Client: I have a nanobody designed against a DUF732 domain-containing protein from Oscillatoriales. How does it sit?

Target: MWKPSRIALSLALVLCTATQAKAQDFEEFLQGILTPEEIQVHQQVGSKKAMQLARETCTALNAGDSVTEFATEVAQAIASEGLPQEQLEVRALYSGKIIAVGVAMFCPEHLMQLQELQP

Starting design: EVQLVESGGGLVQAGGSLRLSCAASGSIGRILSEGWYRQAPGKQRVVVASILFTDDTYYSNSVKGRFTISRDNAKNTVYLQMNSLKPEDTAVYYCWLYDRDLELYWGQGTQVTVSS

Predicted structure:
């Protein structure tokens, strides 16, 4: 049995189907914690792709990856997009918030790992 | 700042029940999730149960059907009702609160001991 490559996760913030209620709860919470610059990123990414990243975080952690490993893969994918440095930093902060909210909402058995992401 | 104080732990015989409480104080108006982890002697902390700001709940497989998490927002208190207790449930139980600023707070823990 093969598992999806980390490159595929990095290249595709793919739309995922979720119940409308869970998508609304995720969106409501996320909007309440984003900075104005991160809201602009969220408008470009879209709620469905943000939800997909949140769910993929839990898939990776359930498969045995650490949250640090997954966050690094996401950061590397963002860095490969060729964006200006300021945009890369905002994208990375935005994605970090998606990862943290995703763990809290969808896989709380991994919640304690979130302390490893904080300095 | 948020402070969490657990209470309700103790010694109980197998098959018995306990109710744990976790009272939060301080600047508590921005909660994402709350819950309970436990740590048995010589083991890592593992999740027991959680409750989201939406009231959606999660239970680990080892406690599902026996434990119930609930919240009283007027008292800023989260409860864990533990029924049909087993010696395997013996652990220090820690409550946690994860706020919307993504700050994770823990209580000091309360001991639960289930004798056979």
């Amino acid at each position: 049995m093969w598992k999806p490559s980390r490159i595929a996760l990095s290249l595709a913030l793919v739309l995922c189907t979720a119940t409308q209620a869970k998508a609304q709860d995720f969106e409501e919470f996320l909007q309440g914690i984003l900075t104005p610059e991160e809201i602009q990123v969220h408008q470009q990414v879209g709620s469905k792709k943000a939800m997909q990243l949140a769910r993929e975080t839990c898939t990776a952690l359930n498969a045995g990856d650490s949250v640090t490993e997954f966050a690094t893969e996401v950061a590397q994918a963002i860095a490969s997009e060729g964006l200006p440095q300021e945009q890369l930093e905002v994208r990375a902060l935005y994605s970090g918030k998606i990862i943290a909210v995703g763990v809290a909402m969808f896989c709380p058995e991994h919640l304690m790992q979130l302390q490893e992401l904080q300095p | 700042e948020v402070q969490l104080v657990e209470s309700g732990g103790g010694l109980v015989q197998a098959g018995g029940s306990l109710r744990l409480s976790c009272a939060a104080s301080g600047s508590i108006g921005r909660i994402l999730s709350e819950g309970w982890y436990r740590q048995a002697p010589g083991k890592q902390r593992v999740v027991v149960a959680s409750i989201l700001f939406t009231d959606d709940t999660y239970y680990s497989n080892s406690v599902k059907g026996r434990f119930t998490i609930s919240r009283d927002n007027a008292k800023n208190t989260v409860y864990l009702q533990m029924n049909s207790l087993k010696p395997e449930d013996t652990a220090v139980y820690y409550c946690w609160l994860y706020d919307r600023d993504l700050e994770l707070y823990w209580g000091q823990g309360t001991q639960v001991t289930v004798s056979s």

Consultant: It lies across a largely nonpolar, helical surface. Numbering each chain sequentially, binder Leu32 in CDR1 rests on target Phe29, Ala104 and Met105. CDR2 runs from target Asp25 to the loop at Pro108, and CDR3 reaches target Ile33, Lys97 and Leu111. Framework residues gather around target Met112. Every structure and binding outcome here is computed, not measured.

Client: Take S33G, L102V and L104F. Binder Ser33 grazes target Ala104, Leu102 contacts target Ile33, Lys97 and Gln118, and Leu104 meets target Gln115. True or false: variant and starting design bind about equally?

Consultant: False; predicted binding is far worse, so the start remains the incumbent. No reliable pose emerges, leaving no contacts to explain the loss.

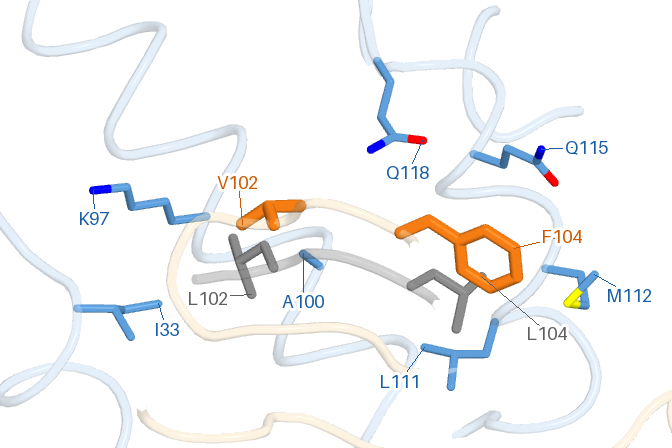
L102V and L104F near target Ile33, Lys97 and Gln115, with old side chains gray, new ones orange and target residues blue. Dashes in these pictures mark polar contacts in a single prediction; the text counts only contacts that most of the models share.

Client: Give me a call on D56S, Y98L, R100E and E103I. Binder Asp56 sits near the like-charged target Asp25, and Tyr98 covers target Ala104, Leu111 and Leu114. Arg100 brushes target Phe29 and Ile33, while Glu103 has no steady partner.

Consultant: Keep all four; predicted binding improves, making this the incumbent. Binder Ser56 and Ile103 have no steady contacts, and Leu98 and Glu100 only skim their predecessors' partners. A like-charge pairing disappears, but the contacts don't single out a cause.

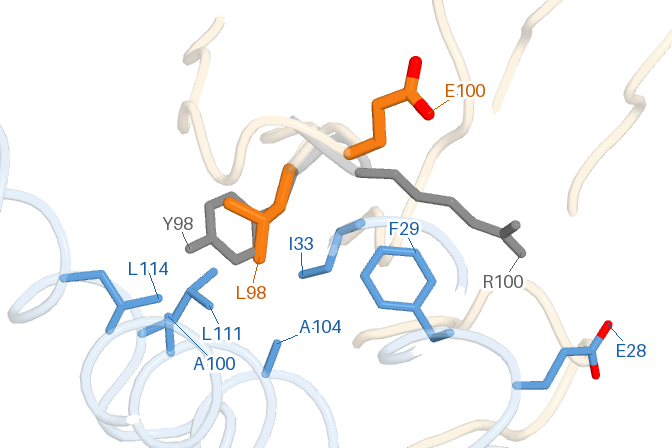
Y98L and R100E beside target Phe29, Ile33, Ala104 and Leu111.

Client: What do G29L and Y58W do to the complex? Binder Gly29 has no steady contact, and Tyr58 lies on target Pro108.

Consultant: They weaken it in the prediction, so the incumbent stays. Binder Leu29 finds no partner, Trp58 stays on target Pro108, and Trp106 loses target Gln115. Replacing glycine might constrain CDR1, though either substitution could be responsible.

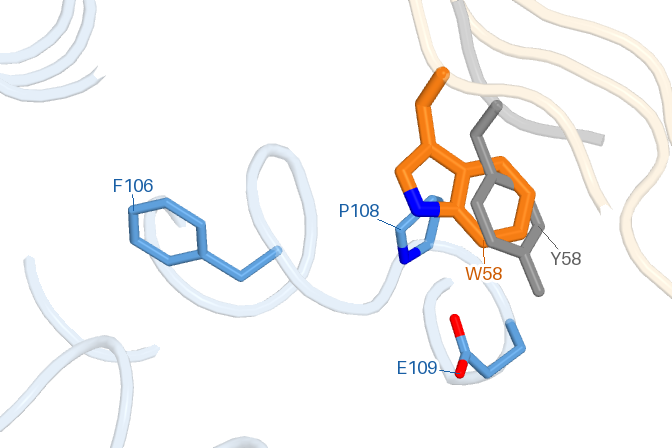
Y58W beside target Pro108 and Glu109.

Client: Now T54K, E100V and L102E. Binder Thr54 touches target Asp25, Glu100 grazes target Phe29 and Ile33, and Leu102 sits against target Ile33, Lys97 and Ala100. Is binding about equal to the incumbent's?

Consultant: No, it is predicted to be far worse. Binder Lys54 gains a salt bridge to target Glu28, and Val100 meets target Ile33. Glu102 hydrogen-bonds to the target's Lys97 backbone but leaves Ile33. Burying a charge where leucine sat may cost more than the new bonds repay.

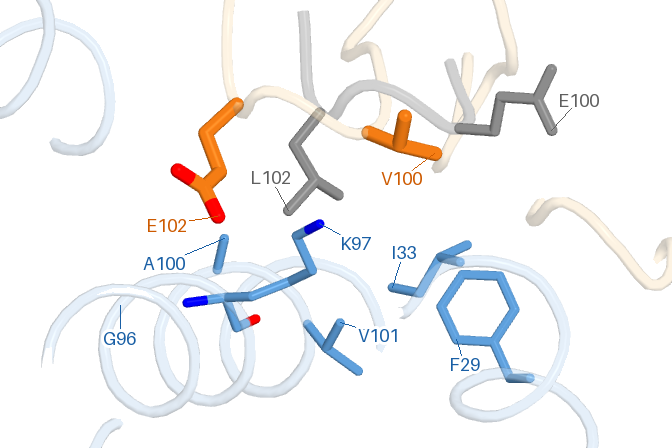
L102E and E100V near target Ile33, Lys97 and Ala100.

Client: Keep or cut R30L, L32P, F53L and L98N? Binder Arg30 hydrogen-bonds to the target's Gly32 backbone, and Leu32 covers target Phe29, Val101 and Ala104. Phe53 also meets target Phe29, while Leu98 skims target Ala104, Leu111 and Leu114.

Consultant: Cut; predicted binding falls sharply, with no dependable pose. Proline may distort CDR1 and sacrifice nonpolar contact, but it is one suspect among four.

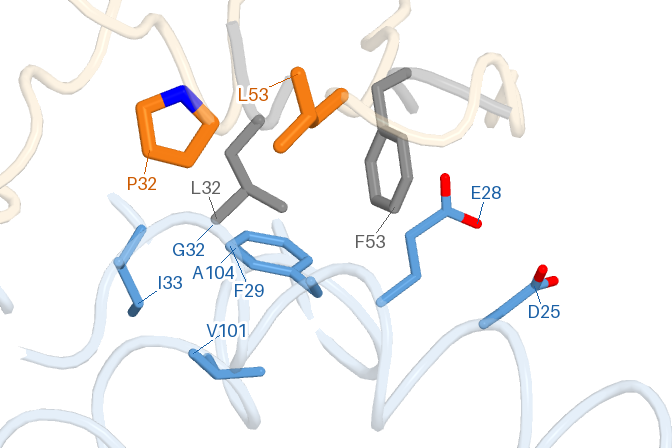
L32P and F53L near target Phe29, Val101 and Ala104.

Client: How do R30H and F53H affect the complex? They replace the same binder arginine on target Gly32 and phenylalanine on target Phe29.

Consultant: The modelled complex weakens. Binder His30 loses the hydrogen bond, His53 stays on target Phe29, and Leu102 slips off target Ile33. A smaller, more polar ring may be a poorer partner for that phenylalanine.

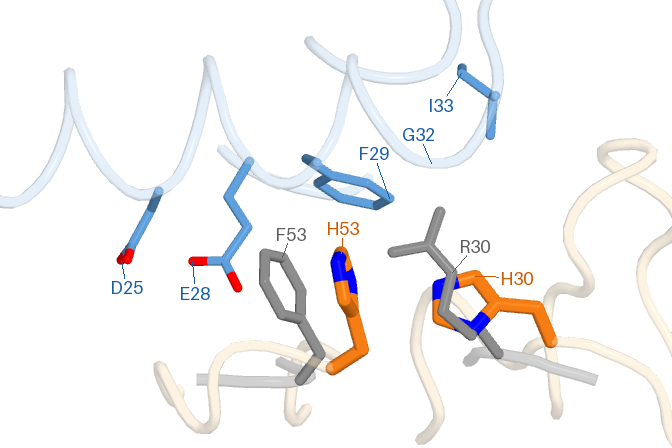
F53H and R30H beside target Phe29 and Gly32.

Client: In CDR2, binder Ser50 grazes target Pro108, Tyr58 lies against it, and Leu52 meets target Met105. I claim S50G, L52M and Y58R leave binding about equal.

Consultant: False; computed binding is much worse. Binder Gly50 loses contact, Met52 adds target Phe29, and Arg58 remains on target Pro108. Proline stacks well against aromatic rings, so losing the ring may contribute.

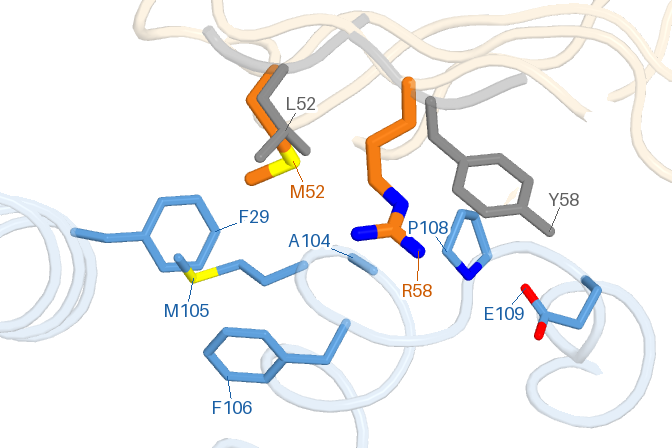
Y58R and L52M near target Phe29, Met105 and Pro108.

Client: Your call on L52F and F53W, enlarging the binder residues on target Met105 and Phe29, respectively?

Consultant: Cut; predicted binding is far worse. Binder Phe52 spreads across target Phe29, Ala104 and Met105, while Trp53 leaves Phe29 for target Glu28. The bulkier neighbors may crowd each other, and new hydrogen bonds to target Asp25 don't compensate.

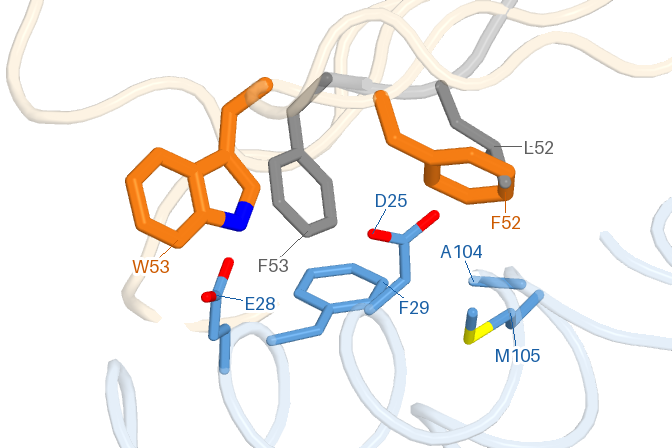
L52F and F53W beside target Glu28, Phe29 and Met105.

Client: What does Y58W do alongside D101A? Binder Tyr58 rests on target Pro108, and Asp101 has no steady contact.

Consultant: The pair strengthens the predicted complex and becomes the incumbent. Binder Trp58 spans target Pro108 and Glu109, while Ala101 stays unengaged. Binder Arg45 gains a hydrogen bond to target Gln115, although Tyr37 loses backbone bonds. The broader ring may help, but it also appeared in a variant that fared worse, so its companion may matter.

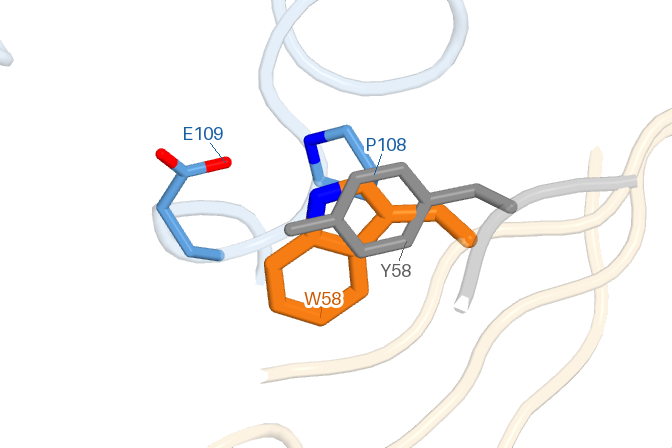
Y58W against target Pro108 and Glu109.

Client: Consider S50N, L52F and L104T. Binder Ser50 touches target Pro108, Leu52 target Met105, and Leu104 target Leu111 and Met112. About equal to the incumbent, true or false?

Consultant: False; predicted binding drops steeply, and the pose shifts. Binder Asn50 only brushes target Pro108, Phe52 spreads out again, and Thr104 merely grazes target Gln115 and Gln118. Binder Leu32 also loses target Val101 and Ala104. Threonine may be too short and polar to replace leucine here.

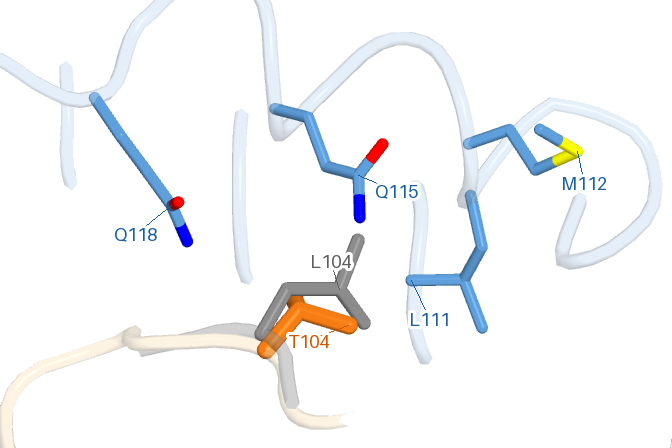
L104T near target Leu111, Met112, Gln115 and Gln118.

Client: Keep or cut L32D and E100D? Binder Leu32 covers target Phe29, Val101 and Ala104, while Glu100 skims target Phe29 and Ile33.

Consultant: Cut; modelled binding worsens. Binder Asp32 retains only target Phe29, and Asp100 grazes target Gly32 and Ile33. A carboxylate probably suits that nonpolar patch poorly.

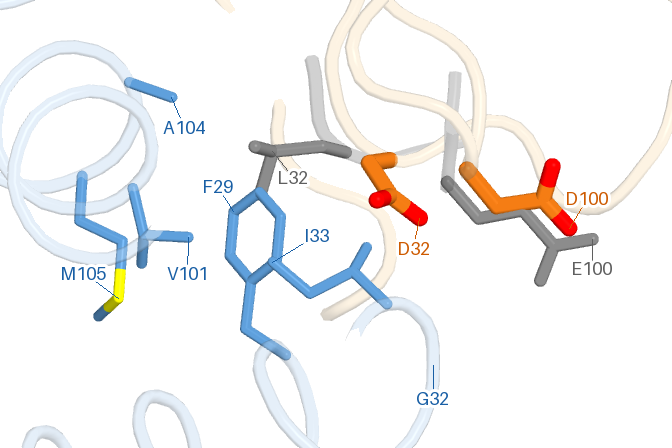
L32D and E100D near target Phe29, Ile33, Val101 and Ala104.

Client: What do L32F, L52M, T54Y and L98Y do? Binder Leu32 holds that same patch, Leu52 meets target Met105, Thr54 touches target Asp25, and Leu98 skims target Ala104, Leu111 and Leu114.

Consultant: They greatly weaken the predicted complex and move the pose. Binder Phe32 leaves target Phe29 and picks up Ala100, while Met52 adds target Phe29 and Ala104. Tyr54 has no steady partner, and Tyr98 meets target Leu114. The combined bulk may prevent the earlier fit.

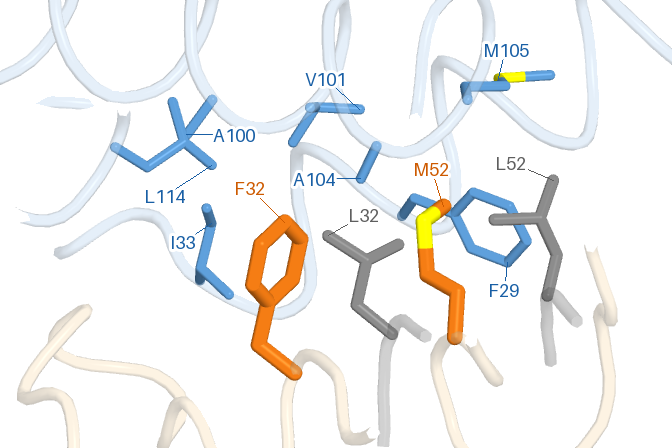
L32F and L52M near target Phe29, Val101, Ala104 and Met105.

Client: Binder Arg30 now touches target Phe29, Phe53 meets target Asp25 and Phe29, and Ser56 has no steady contact. Would R30G, F53Y and S56D bind about equally?

Consultant: No, predicted binding is better, and this becomes the incumbent. Binder Tyr53 rests on target Phe29 and Met105 and hydrogen-bonds to the target's Asp25 backbone. Gly30 has no steady contact, and Asp56 restores the like-charge pairing. Tyrosine plausibly helps by adding a hydroxyl while keeping the ring, though its effect isn't isolated.

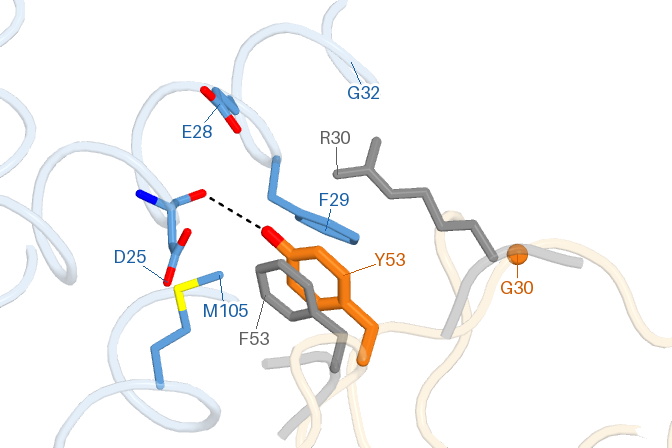
F53Y and R30G beside target Asp25, Phe29 and Met105.

Client: Your verdict on D56F, W96F, L98Y and L104F? Binder Asp56 neighbors target Asp25, and Leu98 skims target Ala104, Leu111 and Leu114. Trp96 and Leu104 share target Leu111 and Met112, with Leu104 also reaching target Gln115 and Gln118.

Consultant: Cut; computed binding is far worse. Binder Phe56 finds no partner, Tyr98 meets target Ala100 and Leu114, and both Phe96 and Phe104 lose target Met112. Binder Leu32 and Tyr53 lose contacts too, suggesting that a reshaped CDR3 unsettles the other loops.

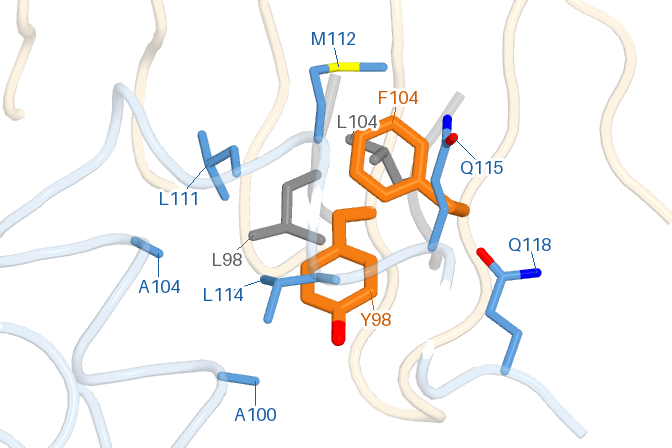
L104F and L98Y near target Leu111, Met112, Leu114 and Gln115.

Client: What do L32Q and S33H do? Binder Leu32 covers target Phe29, Val101, Ala104 and Met105, while Ser33 brushes target Ala104 and Leu111.

Consultant: They sharply weaken predicted binding, and no trustworthy pose emerges. Glutamine may be too polar for the patch, or histidine too large for serine's place.

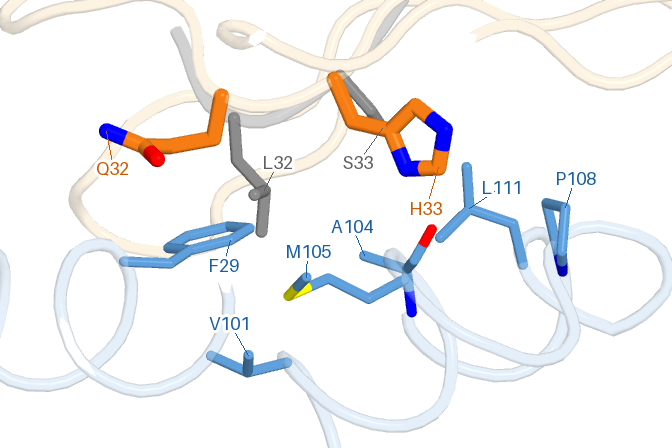
L32Q and S33H near target Phe29, Ala104 and Leu111.

Client: Take S33N, L98I and L102T. Binder Ser33 and Leu98 both graze target Ala104 and Leu111, and Leu102 sits against target Ile33, Lys97, Ala100 and Val101. About equal to the incumbent?

Consultant: No, far worse in the prediction, without a reliable pose. Threonine may give up leucine's nonpolar reach, though the other substitutions could contribute.

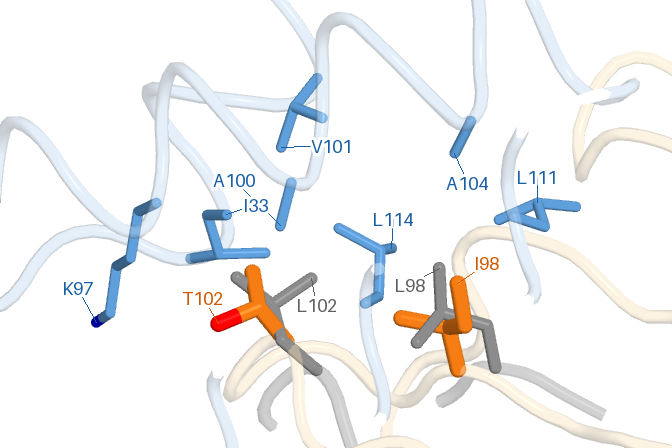
L102T and L98I near target Ile33, Lys97, Val101 and Leu111.

Client: Which design comes out best?

Consultant: The one carrying R30G, F53Y, Y58W, Y98L, R100E, D101A and E103I, with binder position 56 back to aspartate. It is predicted to bind far better than the start, and its modelled interface is confident.

Final design: EVQLVESGGGLVQAGGSLRLSCAASGSIGGILSEGWYRQAPGKQRVVVASILYTDDTWYSNSVKGRFTISRDNAKNTVYLQMNSLKPEDTAVYYCWLLDEALILYWGQGTQVTVSS

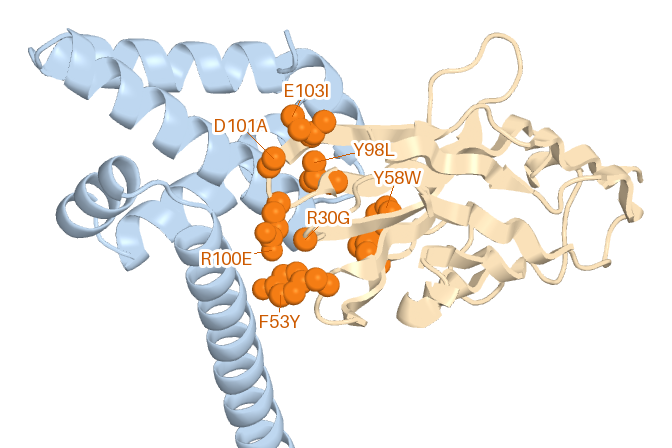
The whole final complex, with the target pale blue, the binder pale orange and side chains that differ from the start as orange spheres.

Client: So what does this target want from a binder?

Consultant: The predictions favor well-fitted nonpolar side chains, especially leucines. Binder Leu32 covers target Phe29, Val101, Ala104 and Met105, and Leu52 meets target Met105. Leu102 sits against target Ile33, Lys97, Ala100 and Val101, while Leu104 joins Trp96 on target Leu111 and Met112. Framework Tyr37 and Arg45 also surround that methionine.

They favor aromatic rings in CDR2 as well: binder Tyr53 on target Phe29, with a hydrogen bond to the Asp25 backbone, and Trp58 over target Pro108 and Glu109.

They disfavor charged, polar or bulkier replacements for those leucines, and every variant that replaces binder Ser33 lacks a reliable pose. Extra contacts, even a salt bridge, do not guarantee better predicted binding. Since the substitutions all come in groups, each preference at a single position remains an inference.